User: The target is gamma-glutamylcyclotransferase from Polycladomyces.

Target sequence: MHRLPFFVYGSLRPGNIHYDRLLKGKTVNETPARVRGFLYTHVSLPWPCLVPGDGEVKGELIHIAPDVYDSVMVALDDWEDYDPRDEAGSLYLRKVVTAITADGREEQAWCYFWNGSERELGERVEDGDWSKRYV

Starting minibinder: EDRYFSESELEEMFDAVANADDPDRLRKLFRVVLRSRAALAKELDETEDGEESEELEGLLRRYDRMLQLFYKKREEFAENGDDDEIFDFAPA

Predicted complex (target, then binder):
Amino acid sequence: MHRLPFFVYGSLRPGNIHYDRLLKGKTVNETPARVRGFLYTHVSLPWPCLVPGDGEVKGELIHIAPDVYDSVMVALDDWEDYDPRDEAGSLYLRKVVTAITADGREEQAWCYFWNGSERELGERVEDGDWSKRYV
Amino acid sequence: EDRYFSESELEEMFDAVANADDPDRLRKLFRVVLRSRAALAKELDETEDGEESEELEGLLRRYDRMLQLFYKKREEFAENGDDDEIFDFAPA
């Protein structure tokens, strides 16, 4: 398995209760970063939906401690409703992205993209920053 | 494979959600409803007939009412001291 860090942009960002539940104590660092894409709210739920595009989305690169990497990936896939055996039915898909750190360094990372209908996308988060929308 | 529910199936799901009395069961129902709603949304993407589309959109609005019930139930469990982060099932 390729042991990339995870780029997180929503409920899993440091400062959110779900980071504490799923990631706290299992990481070696958290580094501010951004990716290319468009960020939307879900039309009916307080969820971020990342789709491909030339916008900018802010988040963090999360490097997982090696001894728990596989178990963390399983837990995150379950949290995101990503099933590698049924990608078409998954709400989010885990894909590789290029993340850019504040010092301009590029790093490949796992990232969860919206996989549902575009009709479920609500308003565009113009500044690409979900941290103002924590629920 | 996931599929959307008929109106009668949705009424059964509504009753199941309204009567759910523990967070774990409510979380499982939430996931079933979300997957089913997503299947309906994808069916709407492929529907060209105006009357059929209007019927499916009406059905989608019933799903959205059920999602509101999930959040109401979340508040009830929070008042009882239950850990309710399962209703913050907020992927990504």
């Amino acid at each position: 398995m390729h042991r990339l860090p995870f780029f997180v942009y929503g409920s899993l960002r440091p400062g959110n209760i779900h980071y504490d539940r799923l990631l706290k104590g299992k990481t070696v660092n958290e580094t501010p970063a951004r990716v290319r894409g468009f960020l939307y709210t879900h039309v009916s739920l307080p969820w971020p939906c990342l789709v491909p595009g030339d916008g900018e989305v802010k988040g963090e690169l999360i490097h997982i401690a090696p001894d728990v990497y596989d178990s963390v990936m399983v837990a995150l896939d379950d949290w995101e409703d990503y099933d590698p055996r049924d990608e078409a039915g998954s709400l989010y898909l885990r894909k590789v992205v290029t993340a850019i750190t504040a010092d301009g360094r590029e790093e490949q990372a796992w990232c969860y993209f919206w996989n549902g209908s575009e009709r479920e996308l609500g308003e565009r988060v113009e500044d690409g920053d979900w941290s103002k929308r924590y629920v | 494979e996931d599929r959307y529910f008929s109106e009668s199936e949705l009424e059964e799901m509504f009753d199941a959600v309204a009567n759910a009395d523990d967070p774990d069961r409510l979380r499982k129902l939430f996931r079933v409803v979300l997957r089913s709603r997503a299947a309906l949304a994808k069916e709407l993407d492929e529907t060209e007939d105006g009357e059929e589309s209007e019927e499916l959109e009406g059905l989608l609005r019933r799903y959205d009412r059920m999602l509101q019930l999930f959040y109401k139930k979340r508040e009830e469990f929070a008042e009882n001291g239950d850990d309710d982060e399962i209703f913050d099932f907020a992927p990504a």

Reply: Every structure and binding verdict here is a prediction from a modelled interface, not a measurement.

User: True or false: swapping binder residue 89, F89L, changes binding very little compared with the parent sequence.

Reply: False; predicted binding deteriorates. F89 lies in the binder's C-terminal loop and hydrogen-bonds through its backbone to the target's W47. Leucine keeps that bond, so the contacts don't explain the loss, though an aromatic ring may suit this spot better. The parent sequence keeps F89.

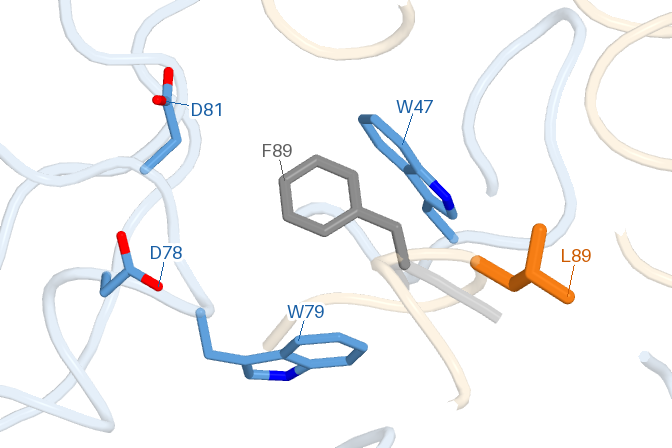
F89L near the target's W47, D78, W79 and D81, with the old side chain gray, the new one orange and target residues blue. In every panel, a dashed line is a polar contact in that particular model; the text counts only contacts that most of the models share.

User: Should A41G go into the affinity-maturation round?

Reply: No; it is predicted to undermine binding severely. A41, in the binder's second helix, packs against the target's R119 and E120, whereas the glycine mutant has no reliably modelled placement on the target. Glycine removes the methyl group and tends to destabilize helices, and either effect could be responsible. A41 stays.

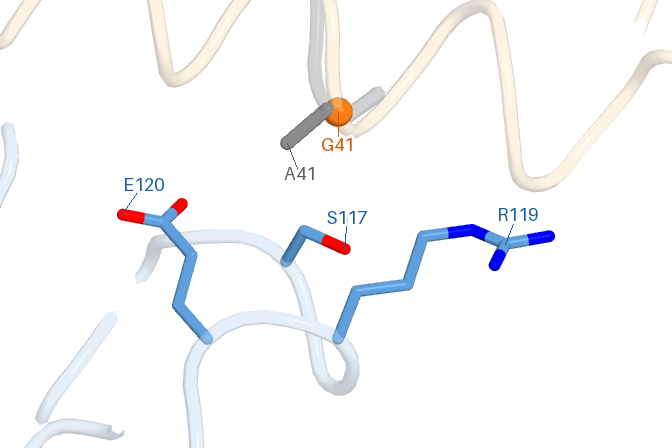
A41G beside the target's S117, R119 and E120.

User: I'm curious whether D2Y holds the target more firmly than the parent sequence does.

Reply: No, about as firmly in the prediction. D2, in the binder's N-terminal loop, sits near the like-charged D86 of the target. Tyrosine removes that pairing but finds no lasting partner. Elsewhere, gains and losses are mixed: the binder's D88 forms a salt bridge with the target's R21, for instance, while the binder's E57 loses one with the target's R119. The repulsion probably costs little, and the swap is not kept.

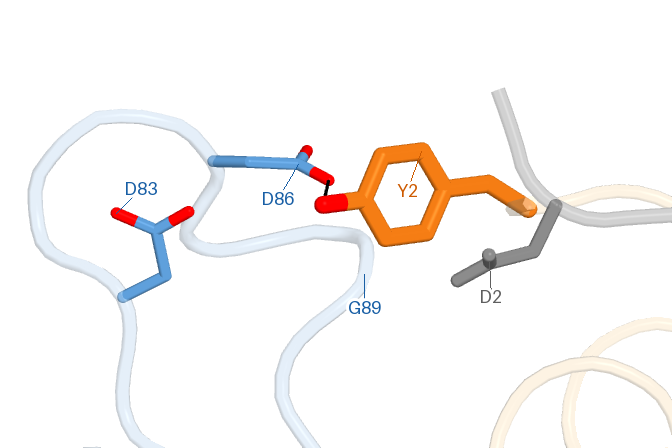
D2Y with the target's D83, D86 and G89.

User: Does A41Q improve binding to the target?

Reply: No, it makes predicted binding much worse. In place of alanine's packing against the target's R119 and E120, the model again gives no trustworthy arrangement of the complex. Glutamine is comfortable in helices, so crowding is the likelier problem here. With both a smaller and a larger residue faring badly, the site seems closely fitted to alanine, which remains.

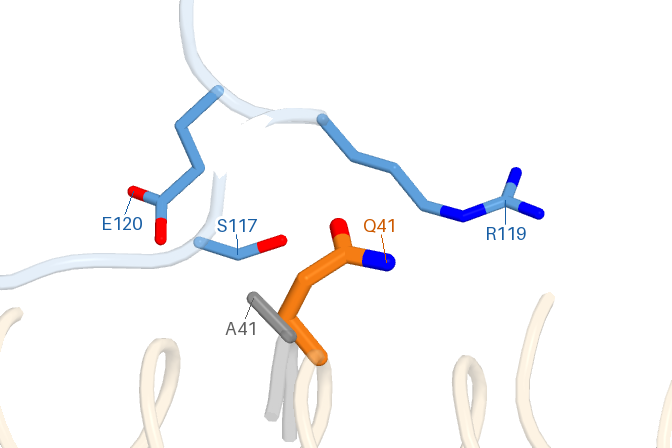
A41Q next to the target's S117, R119 and E120.

User: Evaluate L67Y: better binder, worse binder, or equivalent?

Reply: Worse binder, as modelled. L67, in the binder's third helix, packs against the target's L45. Tyrosine touches both L45 and the neighbouring S44, so the wider contact doesn't account for the result. Perhaps a rigid ring with a polar tip fits this small greasy patch less well. The parent sequence retains leucine.

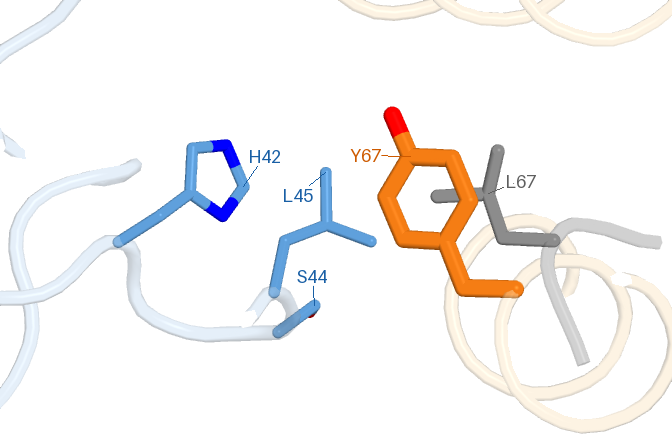
L67Y with the target's H42, S44 and L45.

User: What would you expect A92D to do to the strength of binding, if anything?

Reply: Probably weaken it. A92, the binder's last residue, packs against the target's Y9 and Y92, and its backbone hydrogen-bonds to the target's G10, S11 and E80. Aspartate makes hydrogen bonds to those three and to Y9, but its packing shifts from the tyrosines to G10 and L12. It also brings a negative charge close to the target's E80. That repulsion and the lost aromatic packing plausibly outweigh the polar contacts, and the swap is dropped.

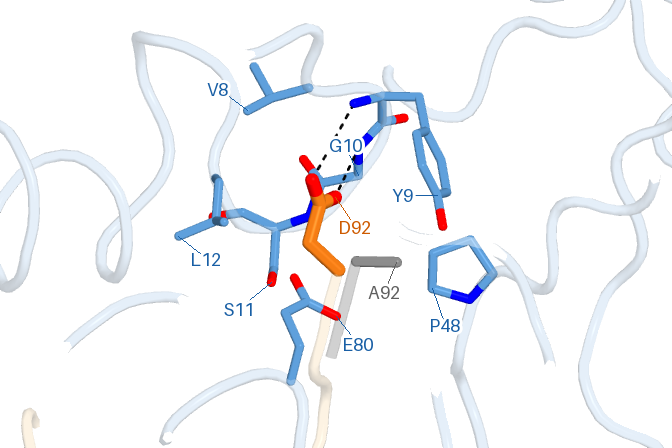
A92D among the target's Y9, G10, S11, L12 and E80.

User: True or false: compared with the parent sequence, R31Q changes binding very little.

Reply: False; predicted binding deteriorates sharply. From the second helix, R31 forms salt bridges with the target's D78 and D81 and a hydrogen bond to the backbone of D78. Glutamine, shorter and uncharged, holds no consistent contact with the target, and the binder's R37 also loses its hydrogen bond to the target's S44. This acidic patch appears to need a positive partner, so R31 stays.

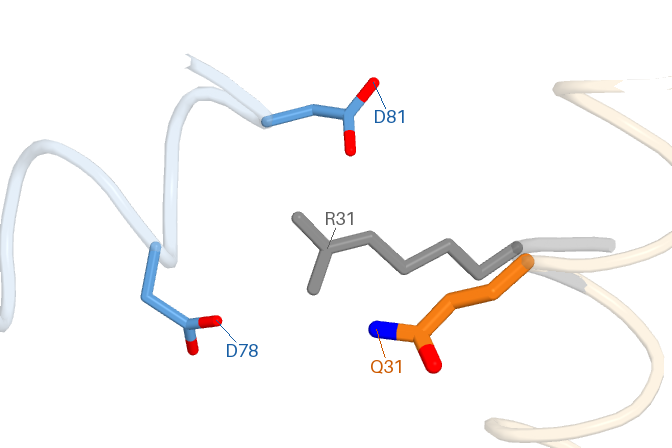
R31Q facing the target's D78 and D81.

User: Should F89Y go into the affinity-maturation round?

Reply: Yes; it seems to boost binding in the model. Where phenylalanine offers just a backbone hydrogen bond to the target's W47, tyrosine packs against W47 and W79 and hydrogen-bonds to the backbone of W79. The binder's K42 also gains contacts with the target's N115 and G116, although the binder's F30 loses its packing on W47 and R31 its bridge to the target's D78. Given the leucine result, the site seems to favor a ring, with the hydroxyl probably anchoring it. This mutant becomes the parent sequence.

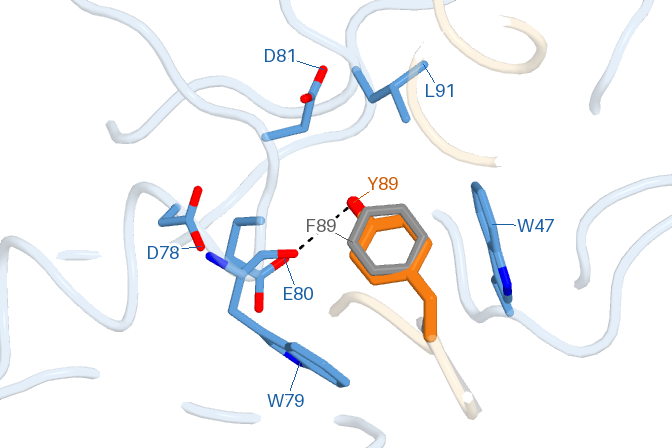
F89Y with the target's W47, D78, W79 and E80.

User: I'd like to know whether R37K leaves the target bound more firmly than the new parent sequence does.

Reply: No, the predicted grip is about the same. R37, in the second helix, forms a salt bridge with the target's E120, while lysine hydrogen-bonds to the target's S44 instead. Either one polar contact makes up for the other, or neither contributes much. The swap is not carried forward.

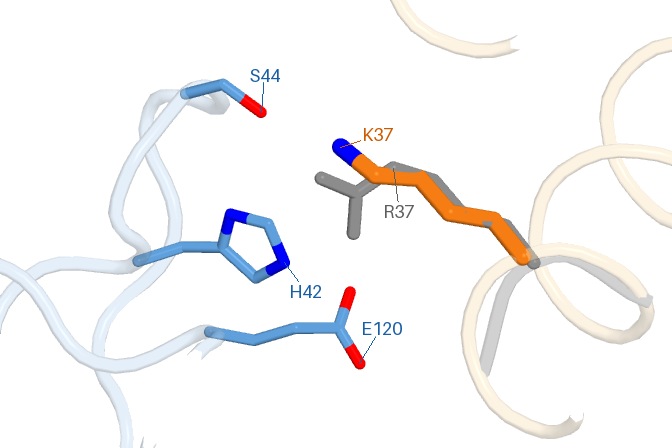
R37K near the target's H42, S44 and E120.

User: Does A92L improve binding to the target?

Reply: No, computed binding is far worse. In the current parent sequence, A92 packs against the target's Y9, P48 and Y92, with backbone hydrogen bonds to G10, S11 and E80. Leucine keeps only the S11 bond and rests against E80. Other contacts shift both ways, including the loss of a backbone bond from the binder's D88 to the target's H18. Like aspartate, leucine gives up the tyrosine packing, which suggests a pocket with room for little more than a methyl group. A92 stays.

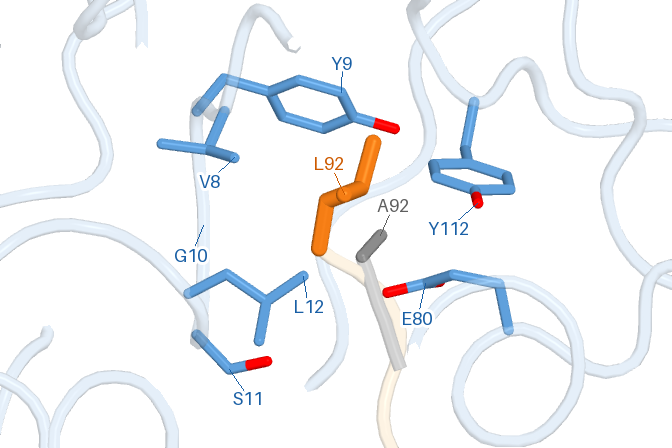
A92L among the target's Y9, G10, S11, L12 and E80.

User: Evaluate L44S: better, worse, or equivalent?

Reply: A much worse binder, by prediction. L44, in the second helix, packs against the target's R119. Serine replaces that packing with a hydrogen bond, and the binder's D45 and E57 gain contacts with the same arginine, but these do not compensate. Arginine has a long hydrocarbon stem, and covering it with leucine is probably worth more than an exposed polar bond. Serine may also weaken the helix. L44 is retained.

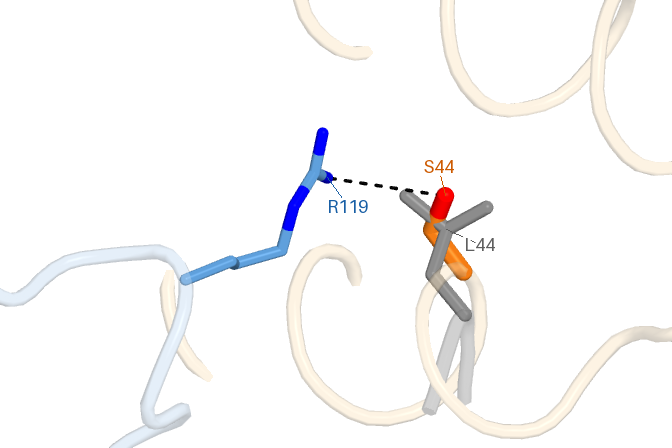
L44S beside the target's R119.

User: What effect, if any, would you expect from R37M?

Reply: Probably next to none on binding. The salt bridge with the target's E120 disappears, and methionine only grazes S44 and E120. Nearby, the binder's D64 and L67 pick up contacts with the target's S44 and L45, while the binder's A41 loses its contact with the target's R119. Since arginine, lysine and methionine fare alike, charge seems dispensable here. The parent sequence is unchanged.

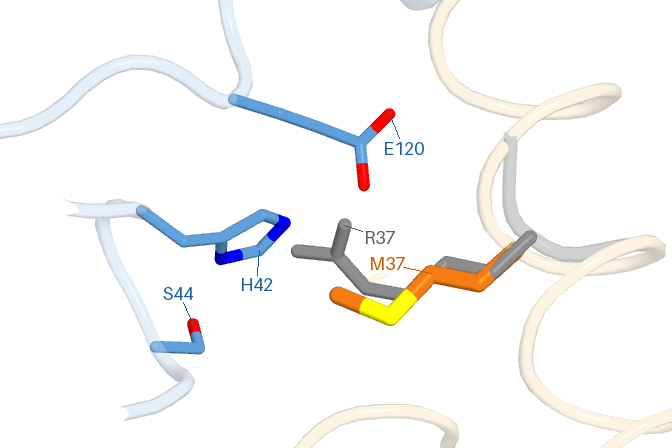
R37M with the target's H42, S44 and E120.

User: True or false: R35N leaves binding much as it is in the parent sequence.

Reply: False; binding is expected to deteriorate. R35, in the second helix, packs against the target's D81 and forms a salt bridge with it. Asparagine merely brushes the target's D81, G89 and L91. It likely lacks both the reach and the charge to engage the aspartate, and the swap is set aside.

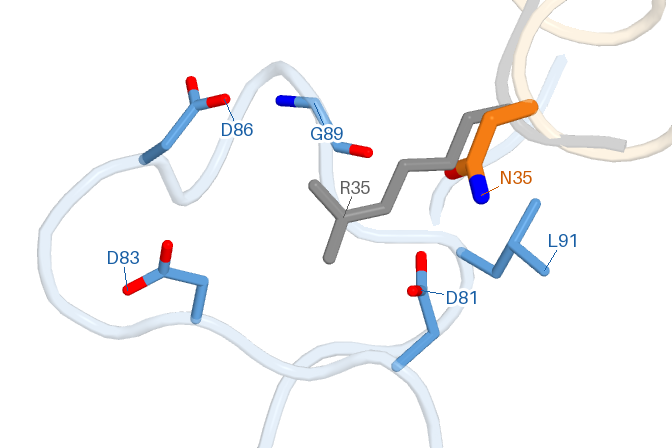
R35N near the target's D81, G89 and L91.

User: Does R31K belong in the affinity-maturation round?

Reply: No; it seems to undermine modelled binding, though not as drastically as glutamine does against the earlier parent sequence. Lysine preserves arginine's hydrogen bond to the backbone of the target's D78 but loses the salt bridge with D81. Positive charge alone therefore looks insufficient. Arginine's longer, forked side chain can probably reach a backbone carbonyl and a carboxylate at once, and it stays.

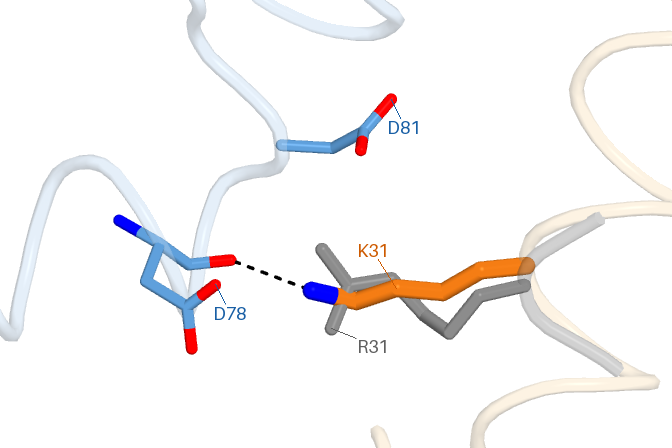
R31K facing the target's D78 and D81.

User: I'm curious whether R35K binds the target more firmly than the parent sequence.

Reply: Yes, more firmly, according to the prediction. Lysine keeps the packing and salt bridge with the target's D81 and adds a hydrogen bond to the backbone of the target's G89. The binder's R31 switches its salt bridge from D81 to D78, and the binder's Y89 gains a backbone bond to the target's W47. Unlike asparagine, lysine retains charge and most of the reach, and the benefit may come partly from giving each aspartate its own partner. This mutant is the new parent sequence.

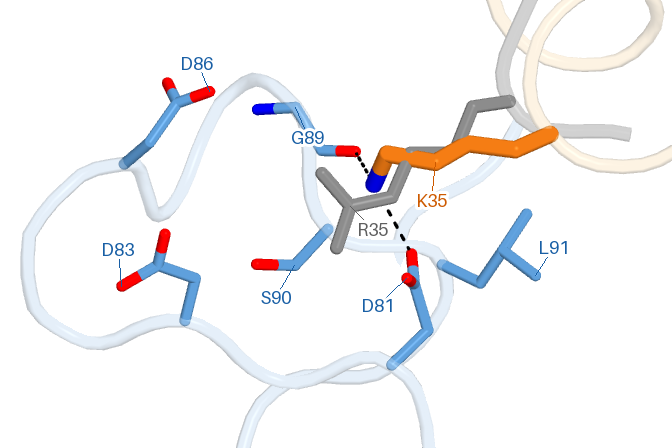
R35K with the target's D81, D86, G89 and L91.

User: Does A90L improve binding to the target?

Reply: No, it makes predicted binding worse. A90, in the C-terminal loop, hydrogen-bonds through its backbone to the target's S11 and W79. Leucine keeps both bonds and adds packing against the target's H18 and P46, so the contacts leave the decline unexplained. The extra bulk may strain a closely fitted tail. The swap is not kept.

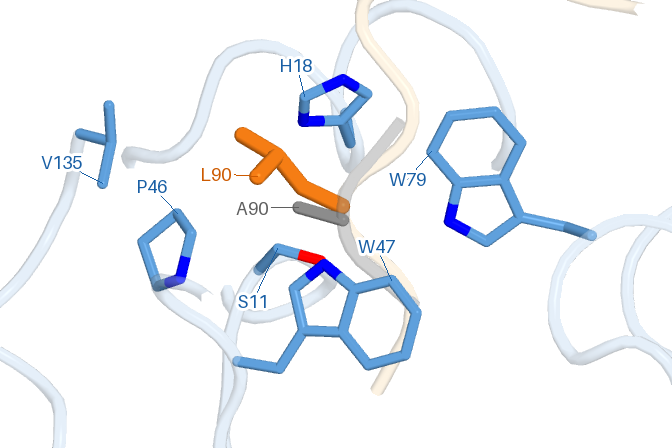
A90L among the target's S11, H18, P46 and W79.

User: Which design comes out best overall?

Reply: The one carrying F89Y and R35K. It is predicted to bind far better than the starting design, with a confidently modelled interface.

Final sequence: EDRYFSESELEEMFDAVANADDPDRLRKLFRVVLKSRAALAKELDETEDGEESEELEGLLRRYDRMLQLFYKKREEFAENGDDDEIFDYAPA

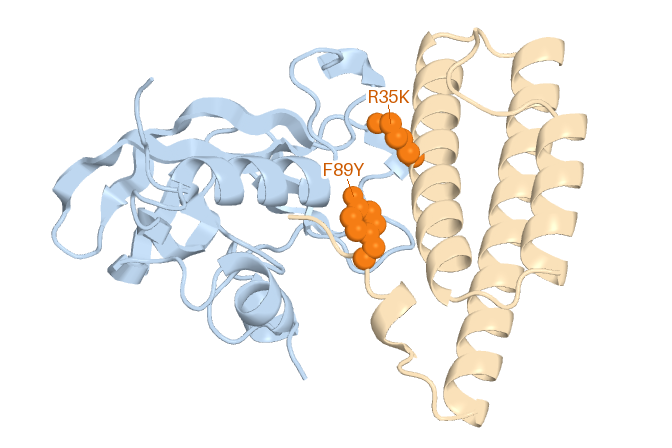
The whole final complex, with the target pale blue, the binder pale orange and the side chains that differ from the start as orange spheres.

User: What does this target want from a binder?

Reply: The predictions favor an interface carried by the binder's second helix and C-terminal tail. On the helix, they favor arginine at 31 and lysine at 35, facing the target's D78 and D81. Further along, they favor alanine at 41 and hydrophobic leucine at 44, both against the target's R119. In the tail, they favor tyrosine at 89 against the target's W47 and W79, and small alanines at 90 and 92, whose backbones bond to the target's loop around S11. Binder positions 2 and 37 tolerate the swaps tried.

The predictions disfavor neutral residues at 31 or 35, lysine at 31, glycine or glutamine at 41, serine at 44, tyrosine at 67 and leucine at 89. They also argue against bulk at 90 or 92 and a negative side chain near the target's E80, even when such swaps add contacts.